Biochemist: The target is a peptidase A2 domain-containing protein from the Microgenomates group: MALIFPFEKRTSSIFKEVFRPVAQVFLYSEAKKIWYEIWMIVDTGADYTLLPKHLADRLGIDLNKECQLFKTSGIGGEEKVYLKKNLKVKIGNWARVVPVGFLNKENIPPLLGRQGFLETFEVLFSSNHTINFSVK

The starting binder is a nanobody: QLQLQESGPGLVKPSETLSLTCTVSGGFIIDYFIKWSWIRQPPGKGLEWIGHIDYEGSTDYNPSLKNRVTISVDTSKNQFSLKLSSVTAADTAVYYCARLIEPQGIYNSRGQGTLVTVSS

Predicted complex (target, then binder):
Amino acid sequence: MALIFPFEKRTSSIFKEVFRPVAQVFLYSEAKKIWYEIWMIVDTGADYTLLPKHLADRLGIDLNKECQLFKTSGIGGEEKVYLKKNLKVKIGNWARVVPVGFLNKENIPPLLGRQGFLETFEVLFSSNHTINFSVK
Amino acid sequence: QLQLQESGPGLVKPSETLSLTCTVSGGFIIDYFIKWSWIRQPPGKGLEWIGHIDYEGSTDYNPSLKNRVTISVDTSKNQFSLKLSSVTAADTAVYYCARLIEPQGIYNSRGQGTLVTVSS
Repeated sequence: MALIFPFEKRTSSIFKEVFRPVAQVFLYSEAKKIWYEIWMIVDTGADYTLLPKHLADRLGIDLNKECQLFKTSGIGGEEKVYLKKNLKVKIGNWARVVPVGFLNKENIPPLLGRQGFLETFEVLFSSNHTINFSVK
Repeated sequence: QLQLQESGPGLVKPSETLSLTCTVSGGFIIDYFIKWSWIRQPPGKGLEWIGHIDYEGSTDYNPSLKNRVTISVDTSKNQFSLKLSSVTAADTAVYYCARLIEPQGIYNSRGQGTLVTVSS
């Protein structure tokens, strides 16, 4: 059985319209015992799932006690990532426990990455601008 | 388990400000792909869009109401609110908060609605 999401359509000054793969995802809060809904970009280029840092507070995650702090460097400088190794994440009825990085940027889209999550599914990027998740 | 719940007074006097709050549970009020919206339905009439607010705080309002409408967000309470000033009997309606999901261009969740009556 496949779970299917239409791509996000966006206006582009260069291409008129662009389409981005997005999915409805749920994040489990152990502190609050509920699942929080969030939409994410499906990003095969991301080694692990990356979230804006403010989501940690709503989920009841103490970044200092539950995450390991890393610094990453790039052309524009270094960024801090709070890595939580074991967050419950689900799509439809398929749950996984995955590493998640919390970034100190609040106005970015959440990115659904490979480690423990995308790599455990068959993921189809269709020419009809849908993204399809299935398992064997 | 996303839920939206409206709250506020059900009776407002003419010329005063109607003020409603929507509490969001099971979701994030600051969400890149979401616009938080207010909609109303006057008795015996169709739905009327009031406006919405996005994750950056940018608002867009129904042109017929824009001079009287303020929509705002309280991130600490996971809430967004509506203020409609200078109300008249024409503003009597059932008011709904709703979630617009940008990737699908649809409203997929809304509250139960709350009746607000404008009366002397």

Where do they meet?

Structural biologist: Numbering runs sequentially along each chain, without an antibody scheme. In the binder's CDR1 loop, F28 sits among target L27, Y36, I38, L55, R58 and L59, while I30 meets target H54 and Y32 lies against target I108 and P109. Binder F33 and the CDR3 loop gather around W39 on a target strand, and binder R99 forms a salt bridge with target E37. All structures and effects on binding here are computed predictions, not measurements.

Biochemist: For binding to the target, is the F33L variant an upgrade or a downgrade?

Structural biologist: A predicted downgrade. The CDR1 phenylalanine touches target E8, V22, W39, M40, I41 and P109, whereas leucine keeps only E8, V22 and W39. Binder D31 and Y32 gain hydrogen bonds, but I30 and T75 lose theirs. Leucine seems too small to cover this surface.

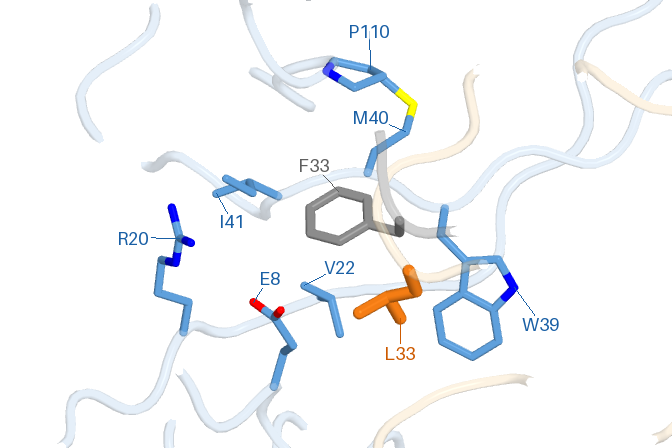
F33L near target V22, W39, M40 and I41, with the old side chain gray, the new one orange and target residues blue. Only one of the repeated predictions is pictured each time, with dashes for its possible hydrogen bonds; the text goes by what most predictions agree on, which may be fewer bonds.

Biochemist: Consider Q104R. Does it raise, lower, or preserve binding?

Structural biologist: It is predicted to lower it. In CDR3, glutamine rests against target P6 and W39. Arginine keeps W39 and hydrogen-bonds to the P6 backbone, but stops packing against that proline. A charged group may be a poor match for these largely nonpolar rings.

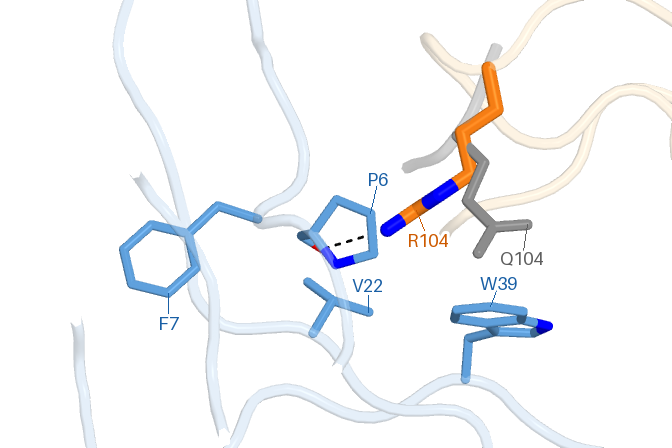
Q104R beside target P6, F7, V22 and W39.

Biochemist: Tell me if P103R compromises binding.

Structural biologist: Yes, modelled binding is compromised. This CDR3 proline contacts target E8, V22 and W39, and arginine retains only W39, forming no salt bridge with E8. Binder I30, F33 and T75 also lose contacts, so the compact proline may help seat the whole nanobody.

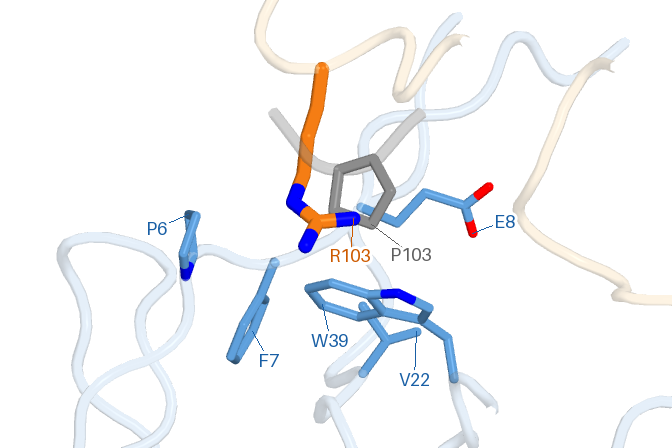
P103R near target E8, V22 and W39, with the old binder laid onto the new pose.

Biochemist: Does Q104Y improve binding to the target?

Structural biologist: Yes, in the prediction, and this variant becomes the parent. Tyrosine keeps glutamine's contacts with target P6 and W39, adds V22 and hydrogen-bonds to the P6 backbone, although binder P103 loses touch with W39. Arginine makes that hydrogen bond too, so the ring's broader nonpolar packing is the likelier benefit.

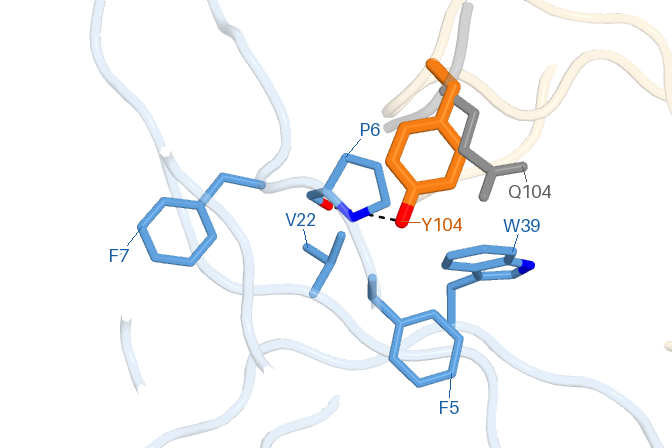
Q104Y beside target P6, V22 and W39.

Biochemist: True or false: I34Y would boost the binder's affinity.

Structural biologist: False; predicted affinity falls sharply. This CDR1 isoleucine only grazes target W39, yet with tyrosine the binder cannot be placed reliably. So faint a contact doesn't explain the loss. Perhaps the larger ring disturbs the binder's own loop packing.

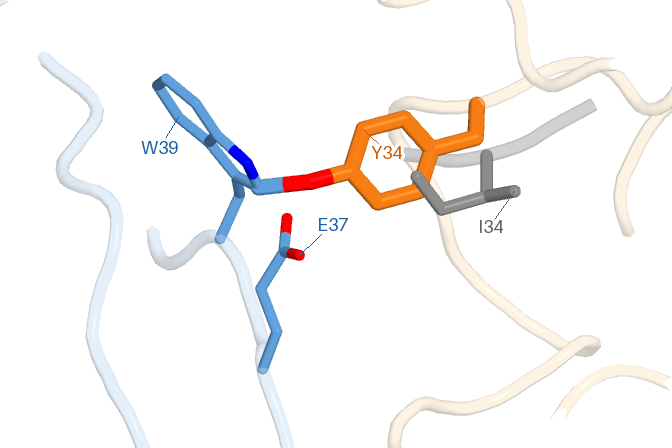
I34Y near target E37 and W39.

Biochemist: Is the I30P variant an upgrade or a downgrade?

Structural biologist: A computed upgrade, so it is the new parent. Like isoleucine, proline leans on H54 in the target's helix and hydrogen-bonds to it through the binder backbone. Binder Y32 gains contact with target P110, while binder S76 loses a backbone hydrogen bond to target R58. Proline restricts backbone rotation, which may hold CDR1 in a suitable shape.

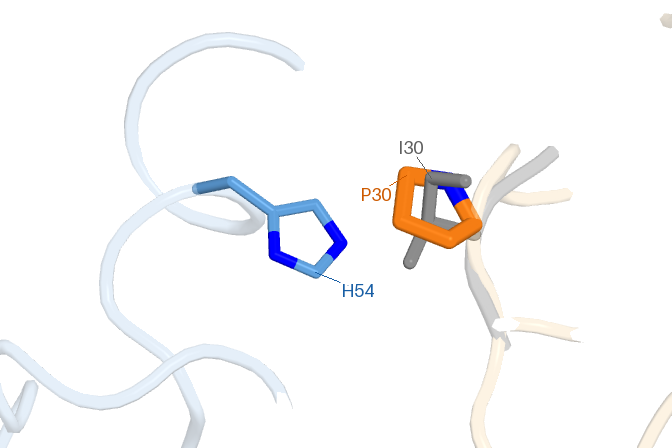
I30P beside target H54.

Biochemist: Consider Y55W. Does it raise, lower, or preserve binding?

Structural biologist: It lowers predicted binding greatly. This CDR2 tyrosine lies against N107 in a target loop, and the tryptophan variant has no trustworthy bound arrangement. The bulkier ring system may not fit there.

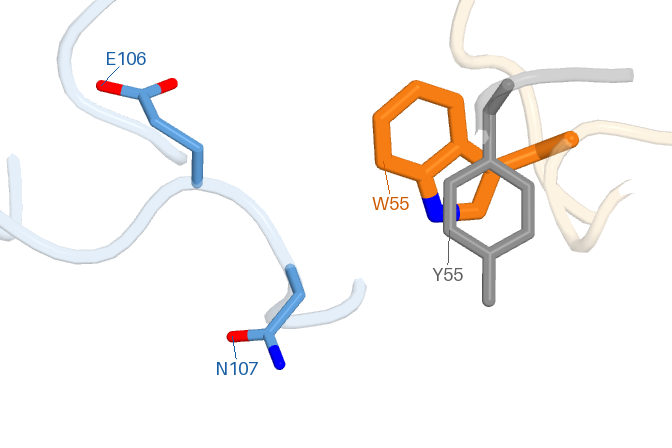
Y55W near target E106 and N107.

Biochemist: Tell me if P30S compromises binding.

Structural biologist: Yes, binding is expected to weaken. Serine hydrogen-bonds to target H54 but gives up proline's packing and backbone bond there. Binder Y32 loses target N107 and P110, and binder F33 also loses P110. New hydrogen bonds from binder D31 and S76 apparently don't compensate for what may be a looser loop.

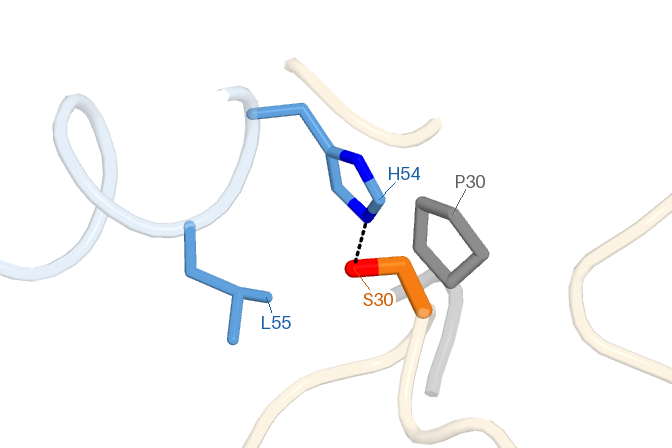
P30S beside target H54 and L55.

Biochemist: Does P30N improve binding?

Structural biologist: No, it makes predicted binding much worse. Asparagine both touches and hydrogen-bonds to target H54, and binder D31 and S76 gain bonds again. But the backbone bond to H54 goes, binder Y32 loses target N107, and binder F33 loses target P110. That fits a role for proline's rigidity, though the contacts don't explain why the drop exceeds serine's.

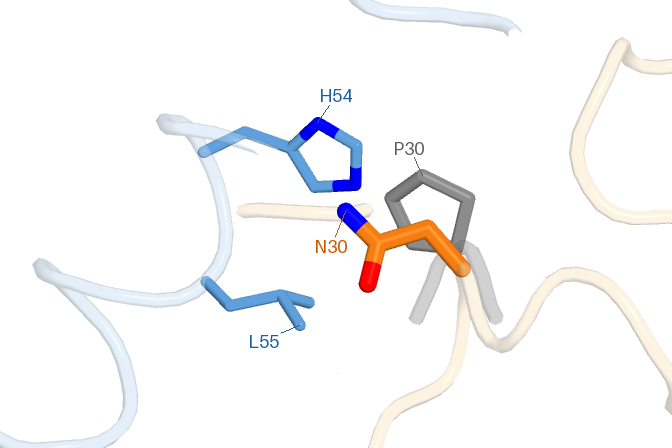
P30N beside target H54 and L55.

Biochemist: True or false: Y32W would boost affinity.

Structural biologist: False; computed affinity goes down. Tyrosine lies along target N107 through P110. Tryptophan exchanges N107 for P52 and hydrogen-bonds to the I108 backbone, while binder I29 and D31 gain contacts. However, binder P30 comes away from target H54, and binder F28 from target L27. Accommodating the larger ring seems to cost CDR1 its fit elsewhere.

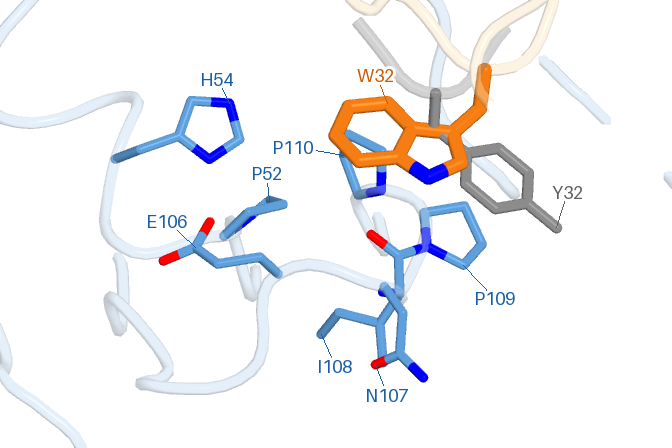
Y32W among target P52, H54 and N107 through P110.

Biochemist: Is the G26R variant an upgrade or a downgrade?

Structural biologist: A large downgrade, as modelled. This CDR1 position keeps its backbone-to-backbone hydrogen bond with target E37, but arginine adds no salt bridge. Binder F28 gains contact with E37, while binder P30 and Y104 lose hydrogen bonds and F33 loses target P110. Glycine's small size or backbone freedom may let the rest of the interface settle.

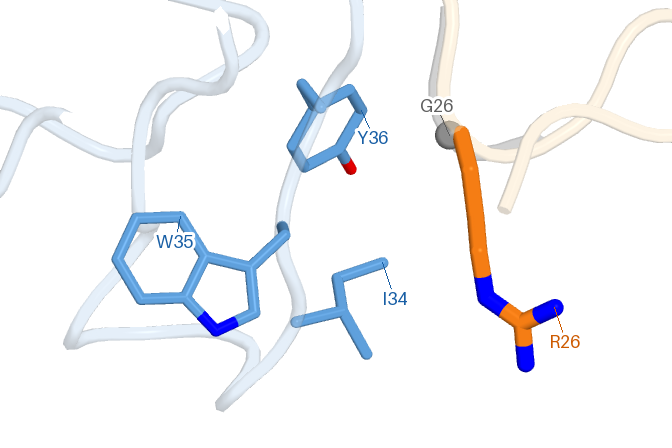
G26R near target I34, W35 and Y36.

Biochemist: Consider F28V. Does it raise, lower, or preserve binding?

Structural biologist: It lowers it steeply in the prediction. Phenylalanine spans target L27, Y36 and I38 on the strands and L55, R58 and L59 on the helix. With valine, no dependable complex emerges. Its short, branched side chain probably cannot fill that mostly hydrophobic pocket.

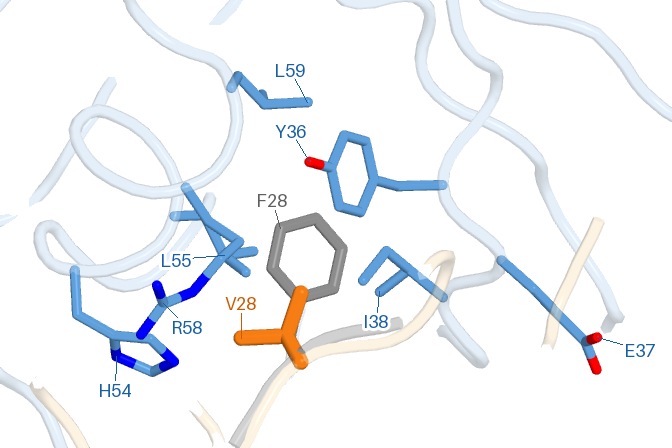
F28V among target Y36, I38, L55, R58 and L59.

Biochemist: Tell me if Y55F compromises binding.

Structural biologist: Yes, predicted binding suffers. Both rings touch target N107, so the contacts don't account for it. The only chemical difference is tyrosine's hydroxyl, which may suit this polar stretch of the target.

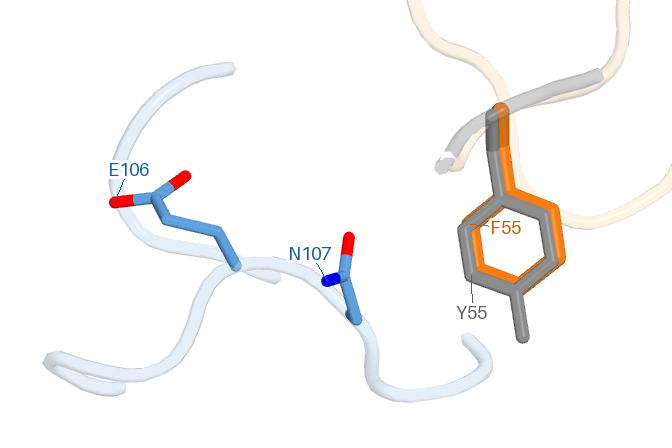
Y55F near target E106 and N107.

Biochemist: Does Y32E improve binding?

Structural biologist: No, modelled binding is far worse. Tyrosine covers target N107 through P110, whereas glutamate leaves the binder's placement uncertain. A flexible, charged side chain is probably a poor substitute for a flat ring against isoleucine and prolines.

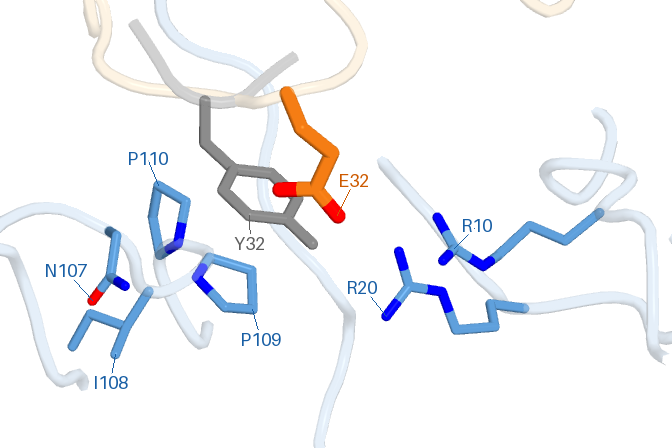
Y32E near target R10, R20 and N107 through P110, with the variant laid onto the parent's pose.

Biochemist: True or false: I101L would boost affinity.

Structural biologist: True, predicted affinity rises substantially, and this variant becomes the parent. Either side chain at this CDR3 position rests on target W39, and binder F33 even loses target P109, so the contacts leave the gain unexplained. Leucine branches farther from the backbone and may fit the tryptophan more comfortably.

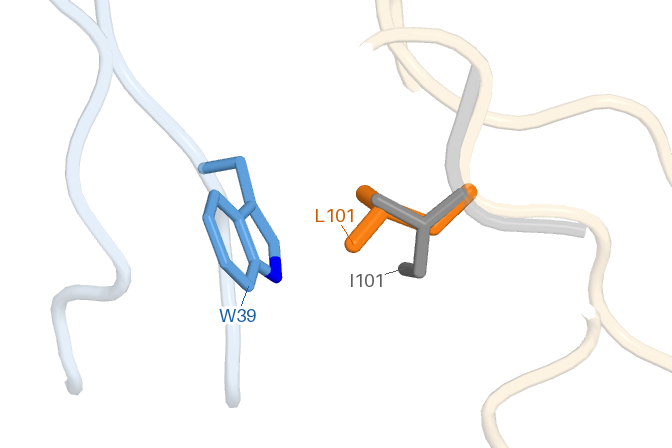
I101L beside target W39.

Biochemist: Which design comes out best overall?

Structural biologist: The one carrying I30P+I101L+Q104Y. It is predicted to bind far better than the starting nanobody, with a confidently modelled interface. Its sequence is: QLQLQESGPGLVKPSETLSLTCTVSGGFIPDYFIKWSWIRQPPGKGLEWIGHIDYEGSTDYNPSLKNRVTISVDTSKNQFSLKLSSVTAADTAVYYCARLLEPYGIYNSRGQGTLVTVSS

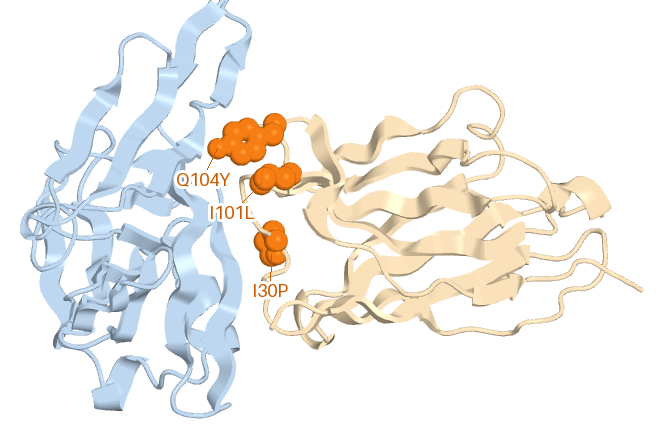
The final complex, with the target pale blue, the binder pale orange and the side chains of I30P+I101L+Q104Y as orange spheres.

Biochemist: So what does this target want from a binder?

Structural biologist: The predictions favor well-fitted aromatic rings on the binder: F28 in the pocket between the target's helix and strands, Y32 along target I108 through P110, F33 across target V22 and W39 through I41, and Y55 against target N107. Around target W39, they favor leucine at binder position 101 and tyrosine at 104. They also prefer binder G26, P30 and P103, probably for loop shape. The salt bridge from binder R99 to target E37 and the framework contacts from T75 and N78 to target R58 persist, though no variant edits those positions.

They disfavor shrinking binder F28 or F33, enlarging Y32, I34 or Y55, removing the Y55 hydroxyl, and putting serine or asparagine at 30. Arginine at 26, 103 or 104 and glutamate at 32 also fare poorly. An added hydrogen bond seldom seems to repay lost packing, so each edit is best judged across the whole interface.